Reading mutations in a nanobody against a single-stranded DNA-binding protein

Target, the single-stranded DNA-binding protein of Negativicoccus succinicivorans: MTNNYISLIGNLTKDPVLRKTMRGDSVTNFTIGVWRAKNKTDFINVSVWGNLAEYVSNNCRKGNQVMVCGSLHIDKGKDDKYYTQVQADFVGRSEWKREPDEVEEEAADYSKFKQEMDEDIPY

Starting nanobody: QVQLQESGGGLVQAGESLRLSCAASGGTFSNYDRGWFRQAPGKEREFVASILADDGKTYAMDFVKGRFTISRDNSKNTLYLQMNSLKPEDTAVYYCAAHPAEYSYYDYDIGAYWGQGTQVTVSS

Predicted structure:
């Protein structure tokens, strides 16, 4: 029985960066913008581990639309603040076929849209 | 509470050696993995080498393997990085880190304690 499940579709705000932990595990943390309404975008922190982290770092770029499925986690940091993130066990790129020319056109449009979101994000 | 302080950085010529130290205070580190990361200008912080809490195994990235050796002195709560055969590419700010061995693997960056860093500059 699963008490904690989340599924999101959104666009990466930056190129994901693959990192290694002190135990040699691969991890990639990234943020997706999840559109809610005009001028209303939620930015959700996502973590992925292991082979999925390597997949995301090799196959996803700023602006790509992805579906992430996993669980929502809230951790208390050393500063006594709470940090929310999704640990994904599935990350899928858009099923739309992306040709290099199509990707360039969509990336240009997304970059313009993303800049507006970053400047207008309410806290 | 927990504080980490690096020392031992500096300017050296290629081929020379440096030893970095990281003193820890403000808590017990017996359940912490300890390690070194570095960040060169314009690059992301990257893992260098670590020593694990419970079994003392060490790991090092291939780009430093055979040149850098990590060690610790638990009686002094101090972590060391011996850096031999330094190259200009090793130029970076070196950070020591401590991460709970029993960690929430959902939040690696938030769970780690970081030092302020020490500059290592290797001239050719």
């Amino acid at each position: 029985m699963t008490n904690n499940y989340i599924s999101l579709i959104g666009n990466l705000t930056k190129d994901p960066v693959l990192r290694k932990t002190m135990r040699g595990d691969s991890v990639t943390n990234f943020t997706i913008g999840v559109w809610r309404a005009k001028n209303k975008t939620d930015f959700i922190n996502v973590s992925v581990w292991g082979n999925l982290a390597e997949y995301v770092s090799n196959n996803c770029r700023k602006g790509n639309q992805v579906m992430v499925c996993g669980s929502l986690h809230i951790d208390k940091g050393k500063d006594d603040k709470y940090y929310t993130q999704v640990q994904a066990d599935f990350v899928g790129r858009s099923e739309w076929k992306r040709e290099p020319d199509e990707v360039e056109e969509e990336a240009a449009d997304y970059s313009k849209f993303k800049q507006e979101m970053d400047e207008d994000i309410p806290y | 509470q927990v504080q980490l302080q690096e020392s031992g950085g500096g300017l050296v010529q290629a081929g020379e050696s440096l030893r970095l130290s990281c003193a820890a205070s403000g808590g017990t580190f017996s359940n912490y993995d300890r390690g070194w990361f570095r960040q060169a200008p314009g690059k992301e912080r990257e893992f260098v080498a670590s020593i694990l809490a419970d079994d003392g195994k060490t790991y090092a990235m291939d780009f430093v393997k055979g040149r850098f050796t990590i060690s610790r002195d638990n009686s002094k709560n101090t972590l060391y990085l011996q850096m031999n055969s330094l190259k200009p590419e090793d130029t970076a700010v070196y950070y020591c880190a401590a991460h709970p061995a029993e960690y929430s693997y959902y939040d690696y960056d938030i769970g780690a304690y970081w030092g302020q860093g020490t500059q290592v500059t290797v001239s050719s």

The site includes target strand residues R19, K20, T21, W49, D75, K76, G77 and Y83, with loop residues M22, R23 and K78. The nanobody's framework, CDR1 and CDR2 gather around target M22 and R23, while CDR3 reaches target R19, Y83 and K78.

Numbering is sequential along each chain, and residues belong to the nanobody unless marked as the target's. All structures and binding effects here are computed predictions, not experimental findings.

Step 1. Are L to G at position 52, A to P at 97 and D to E at 109 likely to hurt the interaction?

Result: Yes, predicted binding is far weaker, so the starting design stays. Originally, L52 in CDR2 packs against target R23, while in CDR3, A97 grazes target M22 and D109 forms a salt bridge with target R19. The variant cannot be placed reliably. Glycine removes a packing surface and proline constrains the backbone, but no single mutation can be blamed.

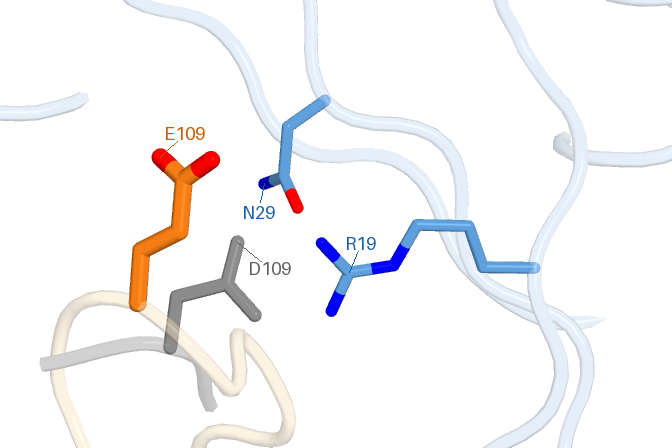
D to E at 109, overlaid on the earlier pose near target R19 and N29, with the old side chain gray, the new one orange and target residues blue. Only one of the repeated predictions is pictured each time, with dashes for its possible hydrogen bonds; the description keeps to bonds found in a majority of the models.

Step 2. Would Y to N at position 105 disrupt binding?

Result: No, predicted binding looks undisturbed, though without a gain the mutation is not kept. This CDR3 tyrosine only brushes target W49 and Q87, and asparagine still brushes the tryptophan. The ring seems to contribute little at this stage, and even losing the D109 salt bridge has no clear cost.

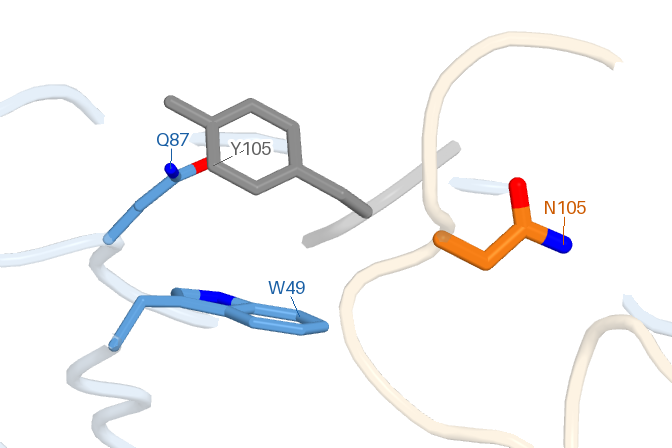
Y to N at 105, with target W49 and Q87.

Step 3. Is binding preserved with Y to L at position 105, D to T at 107 and Y to W at 108, all in CDR3?

Result: No, it is predicted to fall, and the starting design stays. L105 remains peripheral, and T107 settles against target D75. W108 keeps the tyrosine's contact with target T21 and adds target W49, but loses the hydrogen bond to the backbone of target M22. The individual effects cannot be separated.

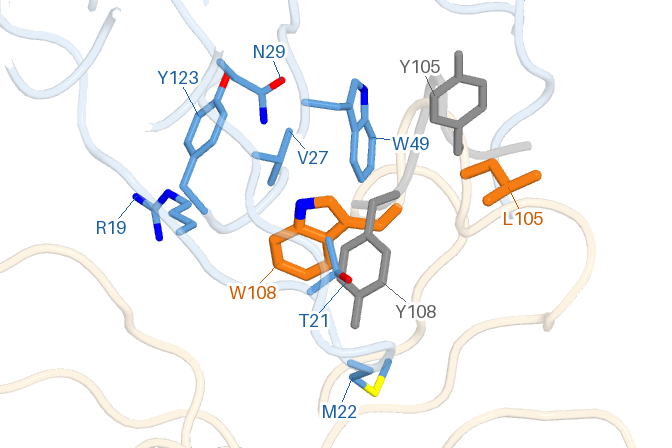
Y to W at 108 and Y to L at 105, with target residues including T21, M22 and W49.

Step 4. Are Y to F at position 106, I to L at 110 and Y to W at 113 likely to hurt the interaction?

Result: No, they should help, and all three CDR3 mutations enter the best design so far. F106 gives up a hydrogen bond to target Q87 but still packs there and on target H73, and its backbone now bonds to target W49 and D75. L110 extends its packing from target Y83 to target D75 and G77. W113 lies against target K78, as the tyrosine does. A closer nonpolar fit may explain the combined gain.

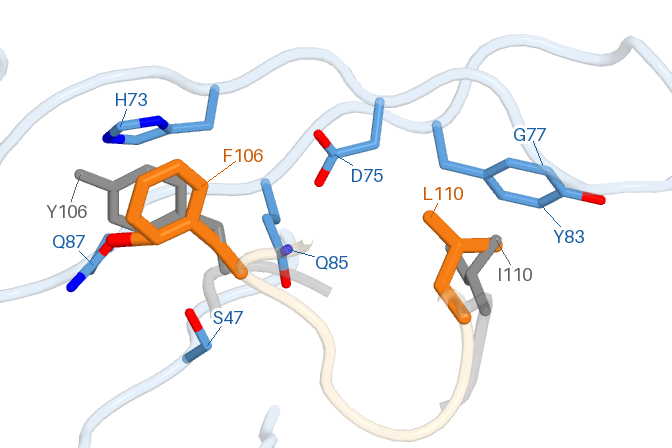
Y to F at 106 and I to L at 110, with target residues including H73, D75, Y83 and Q87.

Step 5. Would reversing one of these, L to I at position 110, disrupt binding?

Result: Yes, modelled binding weakens, so leucine stays. Isoleucine retains target Y83 but loses target D75, G77 and the backbone hydrogen bond to target K78. The backbone bonds of F106 also go. The two side chains are isomers, so isoleucine's branching next to the backbone probably suits this spot less well.

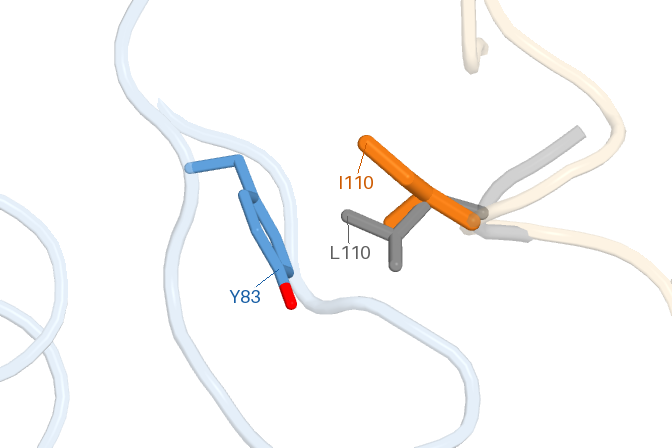
L to I at 110 beside target Y83, with the old binder overlaid on the new pose.

Step 6. Is binding preserved with Y to L at position 108?

Result: Preserved and improved, by prediction, so L108 joins the best design so far. Tyrosine contacts target T21 and W49 and bonds to the backbone of target M22, whereas leucine rests against target R19. Nearby, Y103 moves onto target K76 and G77, and Y105 reaches target T21. The smaller side chain may let CDR3 settle better, outweighing a lost hydrogen bond.

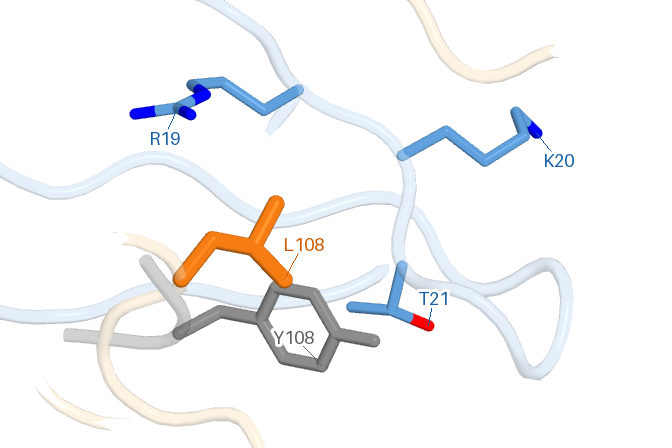
Y to L at 108, with target R19, K20 and T21 and the old binder overlaid on the new pose.

Step 7. Is H to V at position 99 likely to hurt the interaction?

Result: Yes, the predicted loss is large, and histidine stays. Both residues pack on target M22 from CDR3, so that contact does not explain it. However, F47 leaves target M22 and Y103 leaves target K76 and G77, suggesting that histidine supports the surrounding arrangement.

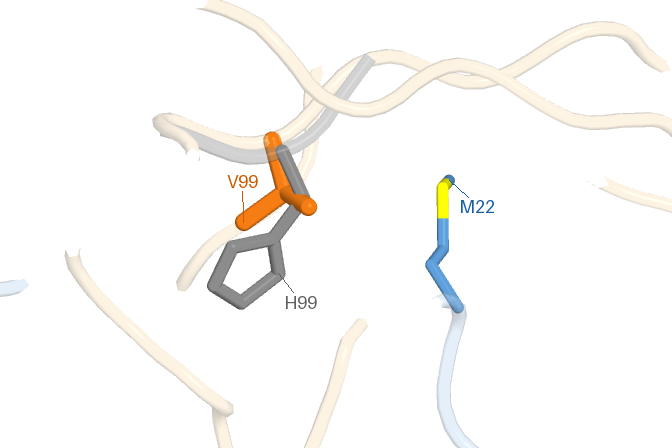
H to V at 99, with target M22.

Step 8. Would L to P at position 52, F to L at 106 and L to R at 108 disrupt binding?

Result: Yes, severely in the prediction, and none is kept. P52 loses the hold on target R23. F106 by now packs on target D75, K76, Y83 and Q85, and leucine keeps only target D75 and Y83. R108 puts a positive charge beside the positive target R19. Any of these could contribute.

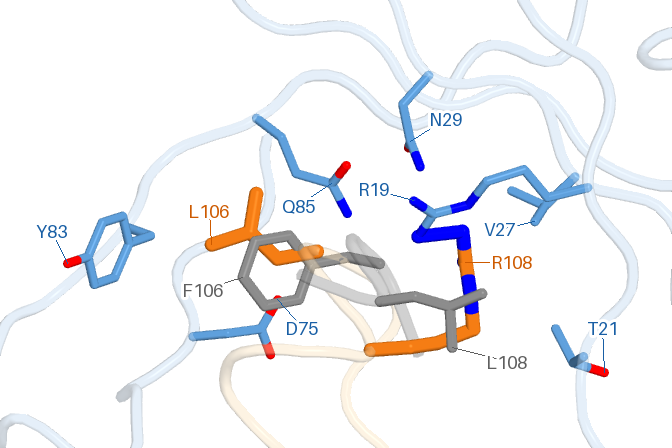
F to L at 106 and L to R at 108, with target residues including R19, D75, Y83 and Q85.

Step 9. Is binding preserved with R to I at position 34, Y to F at 59 and F to W at 106?

Result: Yes, predicted binding is essentially preserved, and the best design so far is unchanged. CDR1 position 34 only grazes target M22 either way, while F59 in CDR2 picks up target R23. W106 leaves target K76 but adds packing on target N29, N45 and S47. There seems to be room for a larger ring, though the extra contact brings no net gain in this combination.

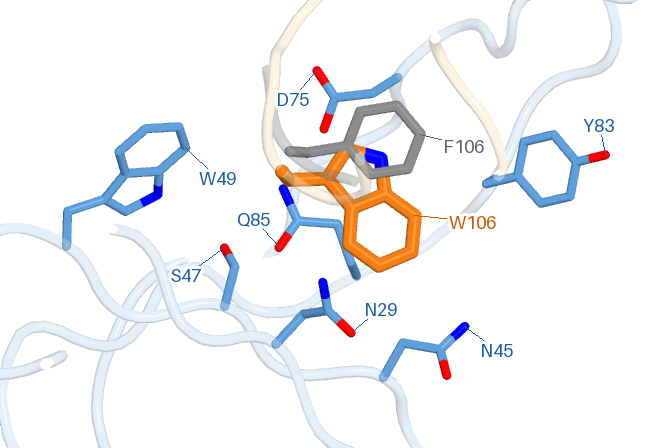
F to W at 106, with target residues including N29, N45, S47 and Y83.

Step 10. Is Y to N at position 103 likely to hurt the interaction?

Result: Yes, it likely hurts badly, so tyrosine stays. Its ring covers target K76 and G77, while asparagine offers a hydrogen bond to the backbone of target K76 instead. Y105 also loses target T21 and M22. A small polar group apparently cannot replace the broad ring in this part of CDR3.

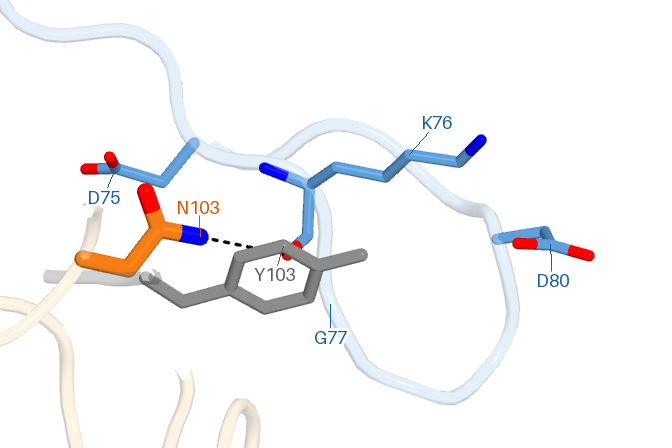
Y to N at 103, with target D75, K76, G77 and D80.

Step 11. Would W to H at position 113 disrupt binding?

Result: Yes, modelled binding drops sharply, and tryptophan stays. Histidine still meets target K78, but Y103 loses target G77 and L108 loses target R19. A large, electron-rich ring plausibly suits the lysine's long chain and positive tip better than a small, polar one.

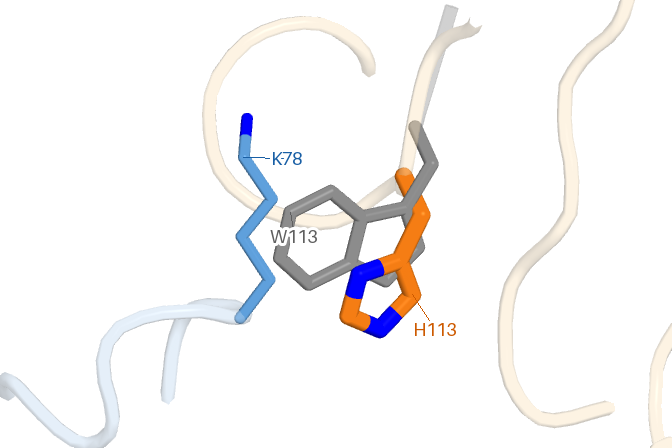
W to H at 113, with target K78.

Step 12. Is binding preserved with S to M at position 50?

Result: No, it is predicted to be greatly reduced, and serine stays. This CDR2 residue nestles against target M22 and hydrogen-bonds to its backbone. The variant has no dependable pose, probably because methionine lacks the hydroxyl and crowds a tight space.

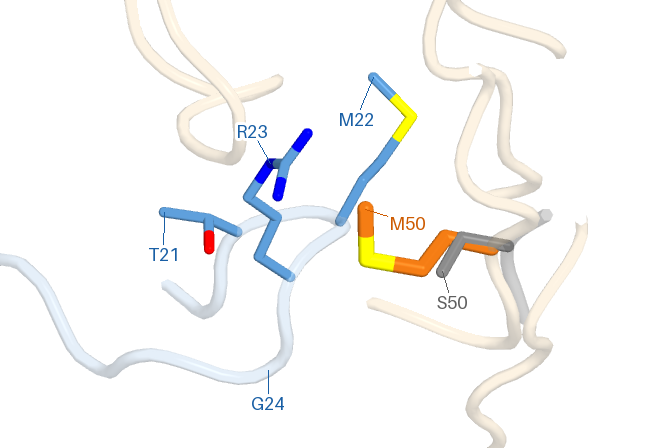
S to M at 50, overlaid on the earlier pose near target T21, M22, R23 and G24.

Step 13. Is S to R at position 104 likely to hurt the interaction?

Result: Yes, a large loss is predicted, so serine stays. It hardly reaches target D75, whereas arginine makes a salt bridge with target D25. Yet Y103 comes off target K76 and G77, and Y105 off target T21. The new charge pair seems to cost CDR3 more valuable packing.

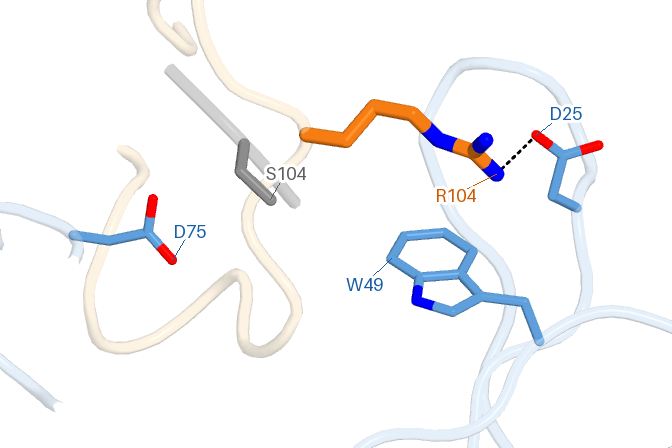
S to R at 104, with target D25, W49 and D75.

Step 14. Would L to I at position 110 disrupt binding now that L108 is present?

Result: Yes, predicted binding weakens again, and leucine stays. This time isoleucine keeps the backbone bond to target K78 and the packing on target Y83, even adding target K114. But Y103 and Y105 lose the same contacts as in step 13, suggesting that the branching affects the wider loop.

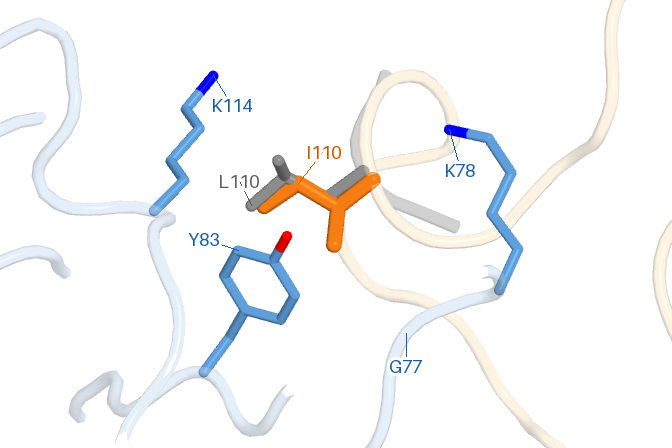
L to I at 110, with target G77, K78, Y83 and K114.

Step 15. Is binding preserved with F to R at position 106, D to E at 109 and A to I at 112?

Result: No, computed binding is far lower, and none is kept. R106 retains only target D75 from the ring's broad footprint. E109, despite its unchanged charge, loses the salt bridge with target R19 and the backbone bond to target K78. I112 keeps alanine's backbone bond to that lysine. The first two look the likelier causes, but neither is tested alone.

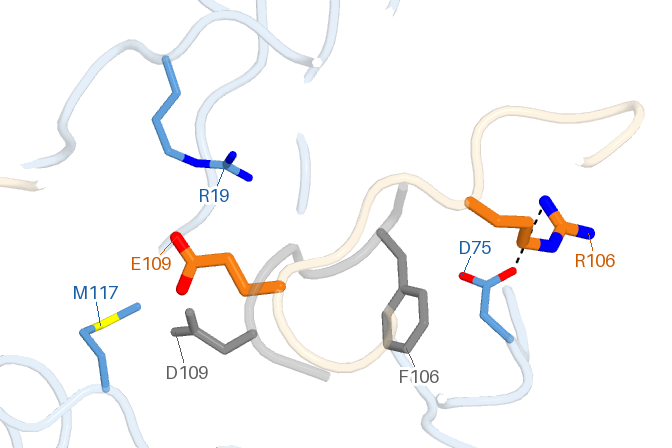
F to R at 106 and D to E at 109, with target R19, D75 and M117 and the old binder overlaid on the new pose.

The best design overall comes from step 6 and carries F106, L108, L110 and W113. It is predicted to bind far better than the start, with moderate confidence in the modelled interface.

Final nanobody: QVQLQESGGGLVQAGESLRLSCAASGGTFSNYDRGWFRQAPGKEREFVASILADDGKTYAMDFVKGRFTISRDNSKNTLYLQMNSLKPEDTAVYYCAAHPAEYSYFDLDLGAWWGQGTQVTVSS

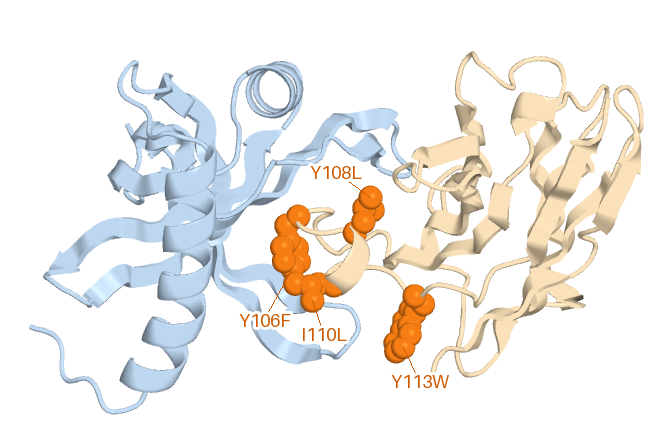
The final complex, with the target pale blue, the binder pale orange and side chains that differ from the start as orange spheres.

The predictions favor a snug enclosure of target M22, with small, hydrogen-bonding S50 and with H99 beside framework F37 and F47. In the final model, D33 and D54 pair with target R23 and D109 with target R19, although these charges are never tested singly.

In CDR3, the predictions favor tyrosine at 103 over target K76 and G77, an aromatic ring at 106 near target D75 and Y83, and a large ring at 113 against target K78. Leucine suits position 108 beside target R19, and beats isoleucine at 110 beside target Y83. They argue against bulk at 50, valine at 99, small polar replacements at 103 or 113, and new charge pairs that come at the expense of the loop's packing.